Nanobody changes against a Liliopsida gluconokinase

The starting nanobody covered a mixed surface of its target, a gluconokinase from Liliopsida. The site combined strands, loops and parts of helices, with acidic side chains lying beside hydrophobic ones and exposed backbone.

Target sequence: MAGSDLLRPDPATGLAIVIMGVSGCGKSTVAAMLADALGCGFVEADDYHSHANKGRGEDFAVSCSALRLKYREVLRQGDISYKPGSYETCRVKFVCLEASAEVIAGRVERRAAEGGHFMPASLVRSQLDLLEIDAAEGITVVDATVPAHAIVQATVAQFRDELASMAC

Starting nanobody (VHH) sequence: QVQLQESGGGLVQPGGSLRLSCTASESIFNLYEMGWYRQISGKERELVARIRIKSDSIDYSDSVKGRFTITRDNTKNTVYLQMNSLKRGDTAVYYCNAVVRDNNKLENIWGQGTQVTVSS

A model of the two together, with the target as the first chain:
């Protein structure tokens, strides 16, 4: 336990905190609120590598499905010092929002009824089937039905010592 | 701490069937996933089948799809692997796996393994 506290990323380099999970679990909402709370940028998945490669010393909040280890490894390589398997010291951190198929389907239904993005039930199931987390990664898995502000507060508290924006 | 209790391995002829069972000792609030892995002699441990507790999502390795079925008894934290149409290539030690949440962190728990031998 105590030994892991000695291998934290350098706060001066900033973190990318990736809110991950299946579509419809609330990733973009939580990530956008996290960015607001930290006063940092919000990034959708496809743009992350471009921002990281510019050598910024700032934190990011990222929304990305990141359902498989291979996709998460692509994101981790945004930290130029990352070596595969060195999850604890990587500047790219993950928080997974988990929900049952029933919860996801209900959220998708409400969004479609309100004129929002439609996603068929078969796509929900296929994404849930793809979601794979290796316990060695140390990814925090959070119930997506917890209010988004509480998820954000817990995430800030979890990474406080490593966040460049918390140099206040 | 989750402890796993396995049963059901043995010797069977090609084309035969076996049913493995595994019971986890912890409440389902603590379980994230249960499943089966196998280790064929001389090879790395590989996924056979798994089920995510919260979503009931199921994943099978390609080599067993259509022949093996994983099921879960929701009331007893027990997972079963029905193995039909067994082939000599299915000979392995089969390990029960549970993934548990401990302070929102995922942790693997492994059973001791049970030998399945497919031989004529």
């Amino acid at each position: 336990m105590a030994g892991s506290d000695l291998l934290r990323p350098d706060p001066a380099t900033g973190l990318a905190i990736v809110i991950m999970g299946v579509s419809g679990c609330g990733k973009s909402t939580v990530a956008a609120m996290l960015a607001d709370a930290l006063g940092c940028g919000f990034v959708e998945a496809d743009d992350y590598h471009s921002h990281a490669n510019k050598g910024r010393g700032e934190d990011f909040a990222v929304s990305c499905s990141a359902l498989r280890l291979k996709y998460r490894e692509v994101l981790r390589q945004g930290d130029i010092s990352y070596k595969p398997g060195s999850y604890e010291t990587c500047r790219v951190k993950f928080v997974c929002l988990e929900a049952s198929a029933e919860v996801i389907a209900g959220r998708v239904e409400r969004r479609a009824a309100e004129g929002g993005h439609f996603m068929p039930a078969s796509l929900v199931r296929s994404q849930l089937d793809l979601l794979e987390i290796d316990a060695a990664e140390g990814i925090t898995v959070v119930d997506a039905t917890v209010p988004a502000h509480a998820i954000v507060q817990a995430t800030v508290a979890q990474f406080r010592d490593e966040l460049a924006s918390m140099a206040c | 701490q989750v402890q796993l209790q396995e049963s059901g391995g043995g010797l069977v002829q090609p084309g035969g069937s076996l049913r493995l069972s595994c019971t986890a000792s912890e409440s389902i609030f603590n379980l994230y996933e249960m499943g089966w892995y196998r280790q064929i002699s001389g090879k790395e441990r590989e996924l056979v089948a798994r089920i995510r507790i919260k979503s009931d999502s199921i994943d099978y390795s390609d080599s067993v799809k259509g022949r093996f079925t994983i099921t879960r008894d929701n009331t007893k934290n027990t997972v079963y692997l029905q193995m039909n149409s067994l082939k000599r290539g299915d000979t392995a030690v089969y390990y029960c796996n549970a993934v548990v949440r401990d302070n929102n962190k995922l942790e693997n728990i492994w059973g001791q393994g049970t030998q399945v031998t497919v031989s004529s």

None of these binders was made or assayed, and all structures and binding effects were computed. Residues were numbered sequentially along each chain, not by an antibody scheme.

In CDR1 of the binder, Tyr32 rested against target Glu98. CDR2 spanned target Glu98 to Ser100, Asp143 and several residues from Arg125 to Glu132. In CDR3, Arg101 formed a salt bridge with target Glu98, Asn104 paired backbone to backbone with target Val141, and Leu106 lay on a hydrophobic patch. Each trial changed the binder and was compared with the working design, the best one up to that point.

1. Tyr32→Phe removed the hydroxyl from the CDR1 ring that rested on target Glu98. Computed binding went up, and the variant became the working design. Phe32 kept that contact and also reached target Val141, so the less polar ring may have suited the hydrophobic side of this site.

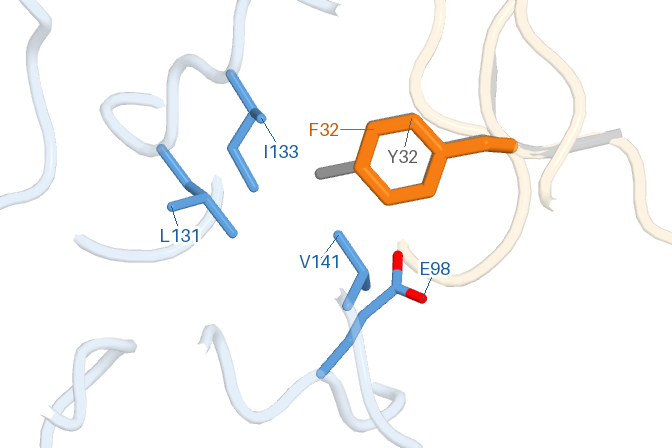
Tyr32→Phe near target Glu98 and Val141, with the old side chain gray, the new one orange and target residues blue. These views use one predicted model apiece and draw its polar contacts as dashes; only those that persist from model to model count as bonds in the text.

2. Ser55→Arg/Asp56→Glu/Lys105→Tyr altered CDR2 and CDR3. Ser55 had touched target Leu128 and hydrogen-bonded through its backbone to target Arg125, which Asp56 grazed. Lys105 had bonded to the backbone of target Gly138. The variant ranked far lower and was dropped. It could not be placed reliably on the target, so contacts offered no explanation.

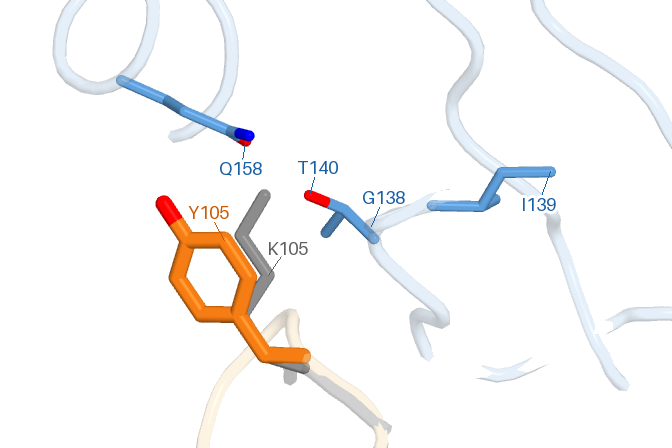
Lys105→Tyr, overlaid on the earlier design's pose, near target Gly138 and Thr140.

3. Arg50→Lys/Glu107→Arg replaced a CDR2 arginine lying against target Glu132 and a CDR3 glutamate that brushed target Ala135. The pair was predicted to be beneficial and was carried forward. Lys50 made no lasting contact, Arg107 still only brushed the alanine, and binder Lys105 settled against target Gly138. The benefit may have been indirect, through loop position or overall charge.

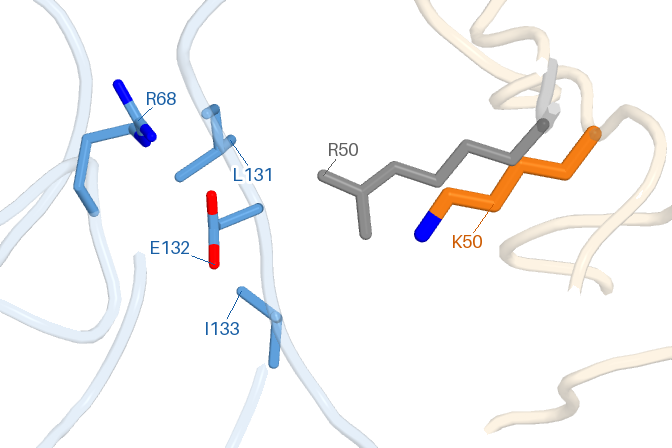
Arg50→Lys near target Arg68, Glu132 and Ile133.

4. Phe32→Tyr/Arg101→Lys changed two residues that lay on target Val141, with Phe32 also touching target Glu98. Computed binding fell sharply, and neither change was kept. Tyr32 hydrogen-bonded to Glu98, while Lys101 formed a salt bridge with it and bonded to the Val141 backbone. However, binder Arg52 lost its bond to the target Leu131 backbone, and binder Lys54 came away from target Glu98 and Ala99. These CDR2 losses may have outweighed the new polar contacts.

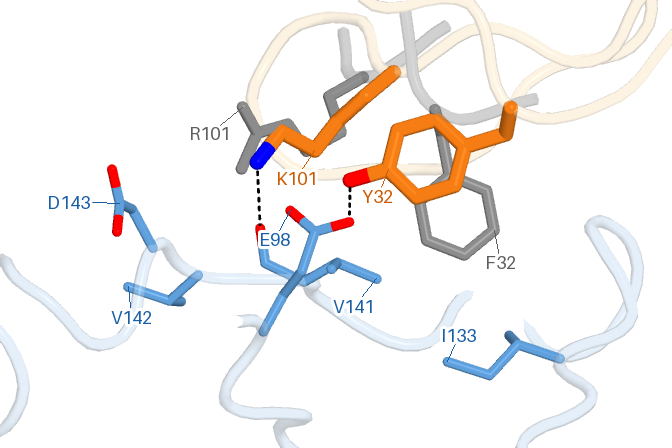
Phe32→Tyr/Arg101→Lys near target Glu98 and Val141.

5. Asp56→Pro/Arg107→Gln replaced residues in marginal contact with target Arg125 and Ala135, respectively. The pair was predicted to be strongly deleterious and was discarded. No dependable binding pose emerged. Proline may have distorted the CDR2 turn, but its effect was not separated from the loss of charge at position 107.

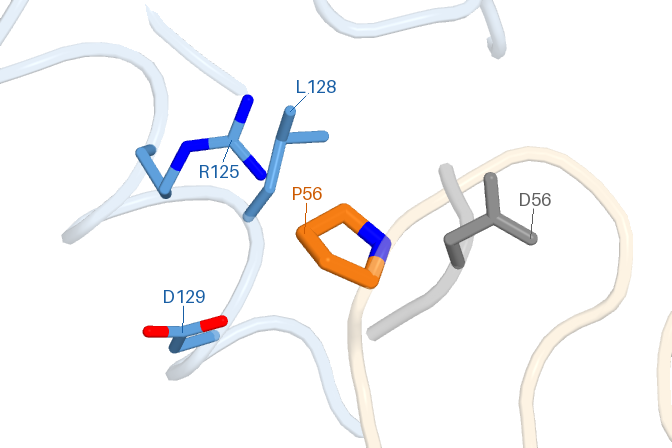
Asp56→Pro near target Arg125, Leu128 and Asp129.

6. Lys50→Arg restored the starting residue where lysine had no stable contact with the target. This ranked far lower, so Lys50 stayed. Arg50 only skimmed target Glu132 and Ile133, and binder Lys105 lost its packing against target Gly138, although binder Arg101 gained a salt bridge to target Glu98. This single change isolated a preference for lysine, perhaps because the bulkier arginine disturbed how the loops sat.

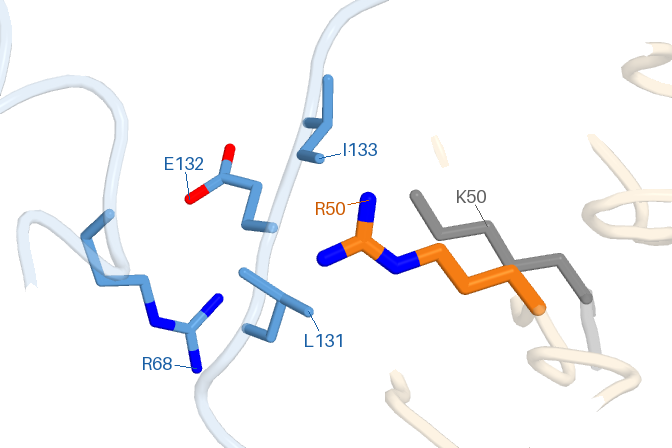
Lys50→Arg near target Arg68, Glu132 and Ile133.

7. Glu33→Ala shortened a CDR1 residue that had no persistent target contact. Computed binding went down, and Glu33 was retained. Alanine made no steady contact either. Binder Arg52 gained a bond to the target Leu128 backbone, but packing was lost between binder Ser57 and target Asp129, and between binder Lys105 and target Gly138. Glu33 may have supported the neighboring loops.

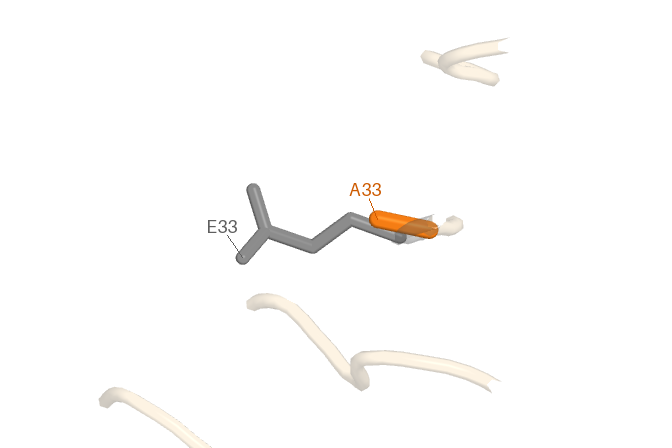
Glu33→Ala, with no target residue near enough to be drawn.

8. Arg101→Val/Asn108→His changed CDR3 where arginine lay on target Val141 and asparagine grazed target Ala135. A large drop in computed binding ruled the pair out. Val101 still touched Val141, but binder Phe32 no longer did, and binder Ser57 lost its hydrogen bond to target Arg125. The disturbance appeared to spread beyond CDR3, though neither change could be singled out.

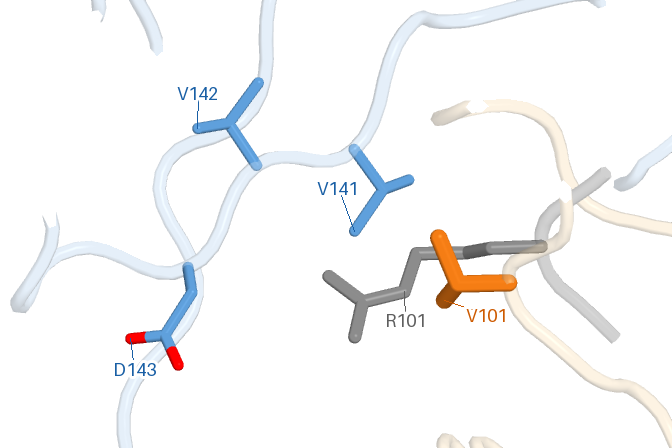
Arg101→Val near target Val141, Val142 and Asp143.

9. Ser57→Tyr/Leu106→Tyr introduced two large rings. Ser57 had hydrogen-bonded to target Arg125, Asp129 and the Leu128 backbone, while Leu106 had nestled against target Ile133, Ala135 and Val141. The variant ranked much lower and was set aside. Tyr57 only leaned on Asp129, whereas Tyr106 kept the hydrophobic contacts and bonded to target Glu98. The pose shifted and binder Phe32 lost its packing, suggesting that the added bulk did not fit.

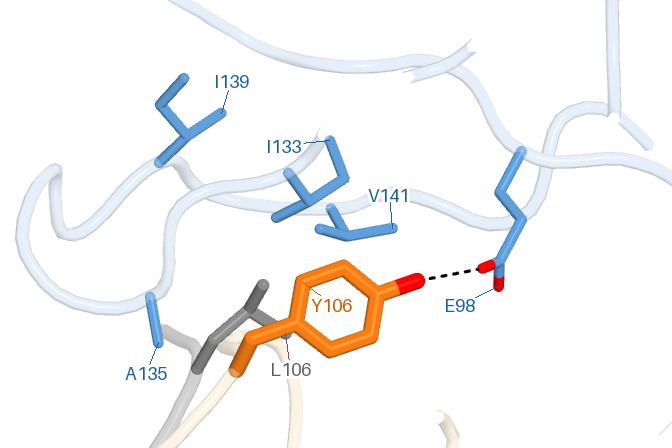
Leu106→Tyr near target Glu98, Ile133, Ala135 and Val141.

10. Phe29→Ser/Phe32→Tyr/Asn104→Tyr altered CDR1 and CDR3. Phe29 had no regular contact, Phe32 lay on target Glu98 and Val141, and Asn104 made only its backbone bond to that valine. The combination ranked higher and became the working design. Tyr104 kept the bond and spread over target Thr140, Val142, Ala154 and Gln158. Tyr32 touched only Glu98, which gained salt bridges from binder Lys54 and Arg101, and binder Lys105 bonded to target Thr140. Surface buried by the Tyr104 ring was a plausible contributor, although this trial did not isolate it.

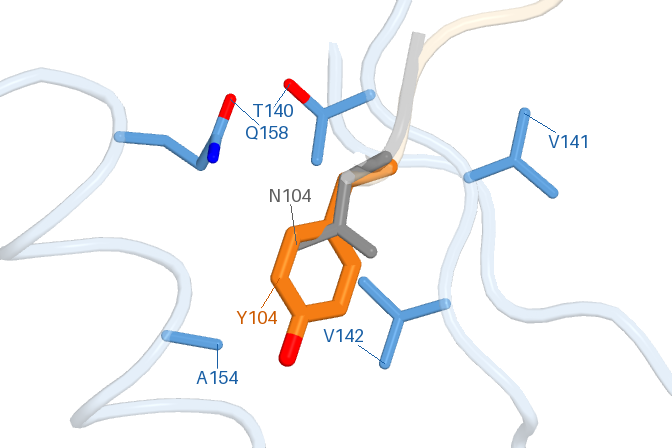
Asn104→Tyr near target Thr140, Val142, Ala154 and Gln158.

11. Ser57→Ile replaced the small CDR2 residue that hydrogen-bonded to target Arg125, Asp129 and the Leu128 backbone. The change was predicted to be deleterious and was not adopted. Isoleucine pressed against the same residues without bonding to them. Nonpolar contact probably could not replace a hydroxyl at this charged part of the helix.

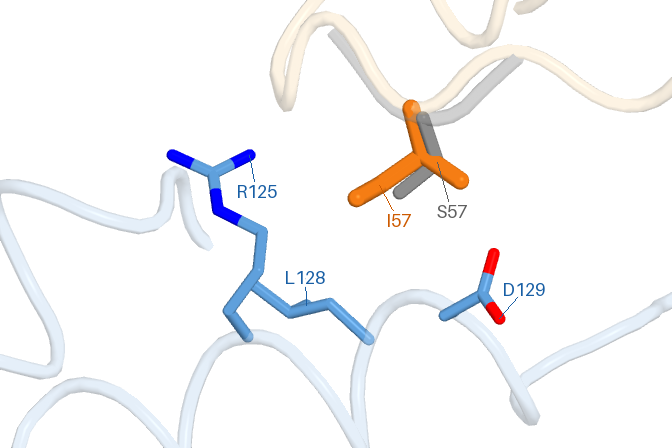
Ser57→Ile near target Arg125, Leu128 and Asp129.

12. Asp56→Ala removed a CDR2 carboxylate at the fringe of target Arg125. The prediction was about neutral, and the working design kept Asp56. Alanine made the same glancing contact, which suggested that the charge here contributed little.

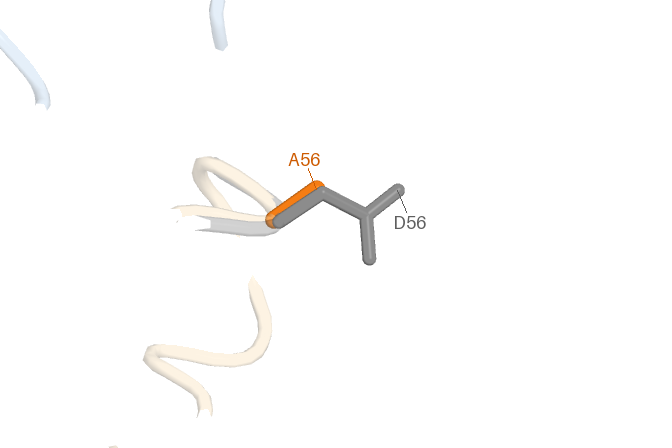
Asp56→Ala, with no target residue within drawing distance.

13. Asn103→Ser/Tyr104→Asn shrank adjacent CDR3 residues. Asn103 had brushed target Gln158, and Tyr104 had covered target Thr140, Val142, Ala154 and Gln158. Computed binding went down, leaving the working design as it was. Ser103 had no stable contact, and Asn104 held only the backbone bond to target Val141. Losing the ring's packing was the likelier cause, though position 103 may have contributed.

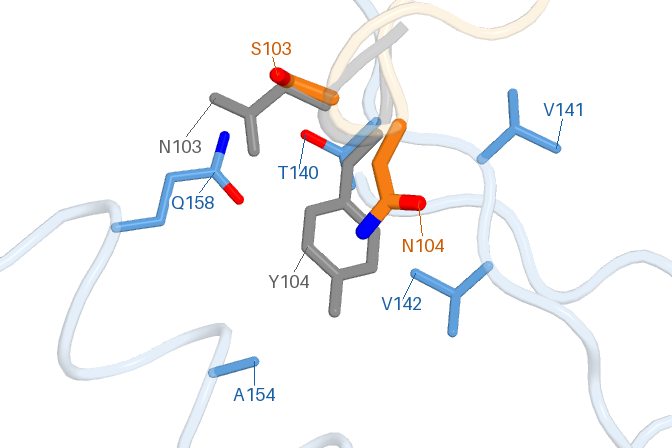
Asn103→Ser/Tyr104→Asn near target Val142, Ala154 and Gln158.

14. Ser55→Tyr/Tyr104→His replaced the serine beside target Arg125 and Leu128 and the ring reaching from target Thr140 to Gln158. Predicted to be strongly deleterious, the pair was rejected. Tyr55 added contacts with target Glu98 and Leu131, but binder Ser57 lost its bonds to target Arg125 and Asp129. His104 retained only the backbone pairing. Crowding in CDR2 and reduced packing in CDR3 could both have mattered.

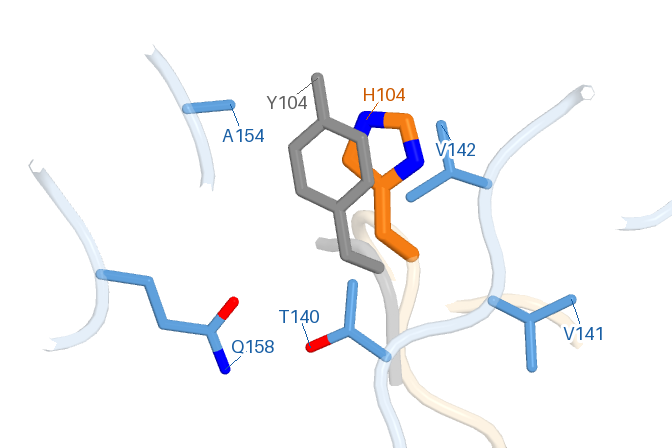
Tyr104→His near target Thr140, Val142, Ala154 and Gln158.

15. Tyr32→His/Lys105→His changed the ring on target Glu98 and the lysine bonded to target Gly138 and Thr140. This variant ranked far lower and was not kept. His32 hydrogen-bonded to Glu98, but His105 hardly reached the target. Binder Lys54 lost its salt bridge to Glu98, and binder Tyr104 lifted off target Val142 and Ala154. The long lysine at 105 may have helped hold the adjacent ring in place.

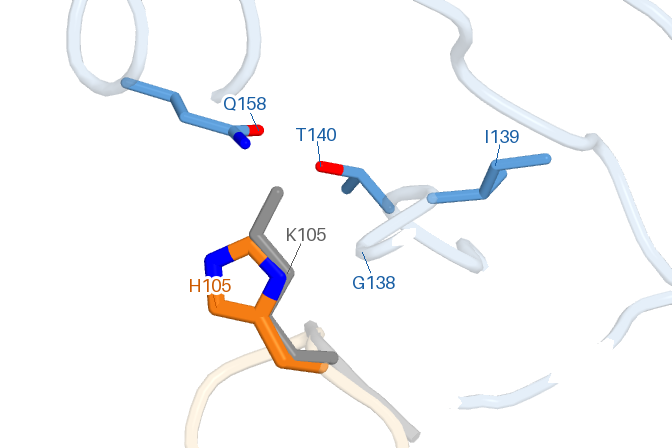
Lys105→His near target Gly138, Ile139 and Thr140.

16. Ser55→Gln/Arg101→Glu/Tyr104→Ile changed the serine on target Leu128, the arginine paired with target Glu98, and the ring over target Val142 and Ala154. Computed binding went down steeply, and the set was dropped. The pose was too uncertain for contacts to be read. Repulsion between binder Glu101 and target Glu98 was one possible cause.

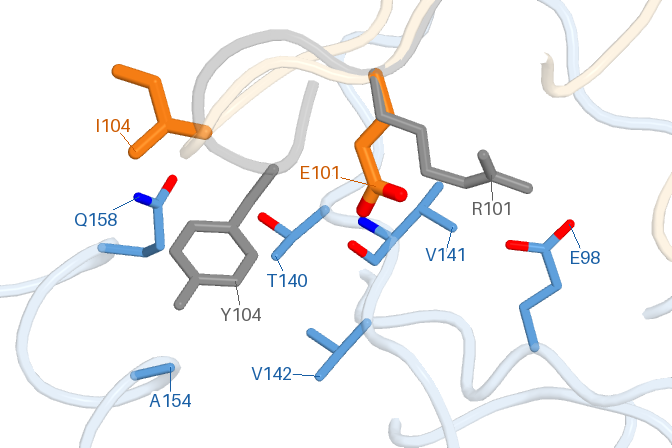
Arg101→Glu/Tyr104→Ile, overlaid on the earlier design's pose, near target Glu98, Val142 and Ala154.

17. Asp56→Gly/Val100→Gln/Arg101→Ser replaced an aspartate grazing target Arg125, a valine without consistent contact, and the arginine bridged to target Glu98. The result ranked much lower, and the working design stood. Gly56 and Gln100 added no contacts, and Ser101 only skimmed target Val141. Glu98 lost its salt bridges to binder positions 54 and 101, which probably accounted for part of the decline.

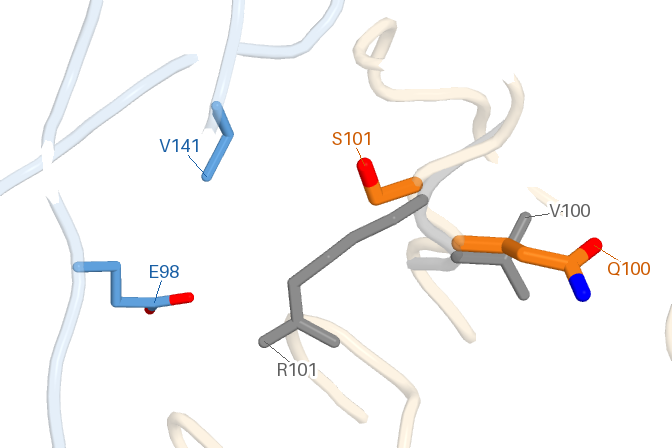
Val100→Gln/Arg101→Ser near target Glu98 and Val141.

18. Tyr32→Lys/Asn103→Tyr/Tyr104→Gln replaced the ring on target Glu98, the asparagine at the edge of target Gln158, and the ring over target Val142 and Ala154. The set was predicted to be highly deleterious and was discarded. No reliable complex was obtained, so loss of the original aromatic contacts remained only a possible explanation.

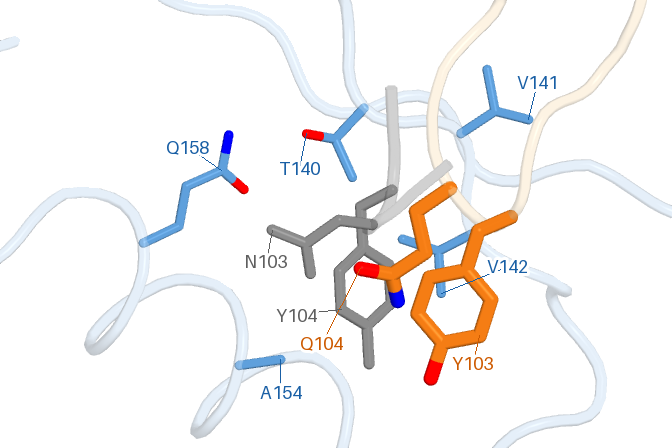
Asn103→Tyr/Tyr104→Gln near target Val142, Ala154 and Gln158.

The best design overall came from trial 10 and ranked far higher than the start, with a confidently predicted interface. It carried Phe29→Ser/Arg50→Lys/Asn104→Tyr/Glu107→Arg, with position 32 back at tyrosine.

Final nanobody sequence: QVQLQESGGGLVQPGGSLRLSCTASESISNLYEMGWYRQISGKERELVAKIRIKSDSIDYSDSVKGRFTITRDNTKNTVYLQMNSLKRGDTAVYYCNAVVRDNYKLRNIWGQGTQVTVSS

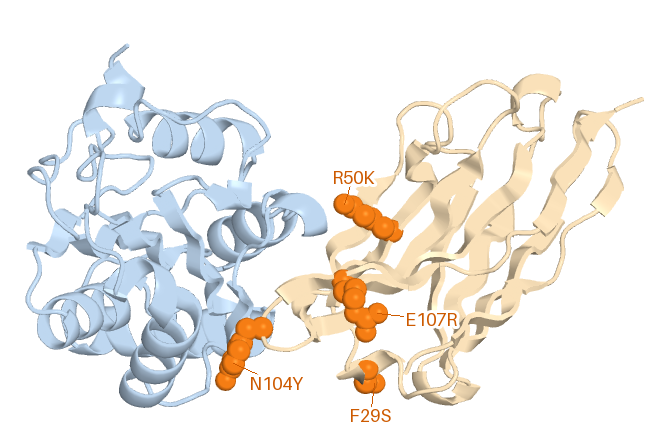
The final complex, with the target pale blue, the binder pale orange and side chains that differ from the start as orange spheres.

In CDR3, the predictions favored backbone pairing with target Val141 and a tyrosine at 104 to cover target Thr140, Val142, Ala154 and Gln158. Beside it, the best design kept a long, hydrogen-bonding Lys105 at target Gly138 and Thr140, and an aliphatic Leu106 on target Ile133, Ala135 and Val141. Around target Glu98, the favored binder residues were tyrosine or phenylalanine at 32 and the positively charged Lys54 and Arg101.

In CDR2, the predictions favored small serines at 55 and 57 against the target helix bearing Arg125 and Asp129, with binder Arg52 bonded to the target Leu131 backbone. Single changes supported binder Ser57, Lys50 and Glu33, even though the latter two lacked steady contacts, while position 56 tolerated alanine. The predictions disfavored arginine at 50 and, on the less direct evidence of combined changes, bulky residues at 55 or 106, proline at 56, and replacement of Arg101, Tyr104 or Lys105.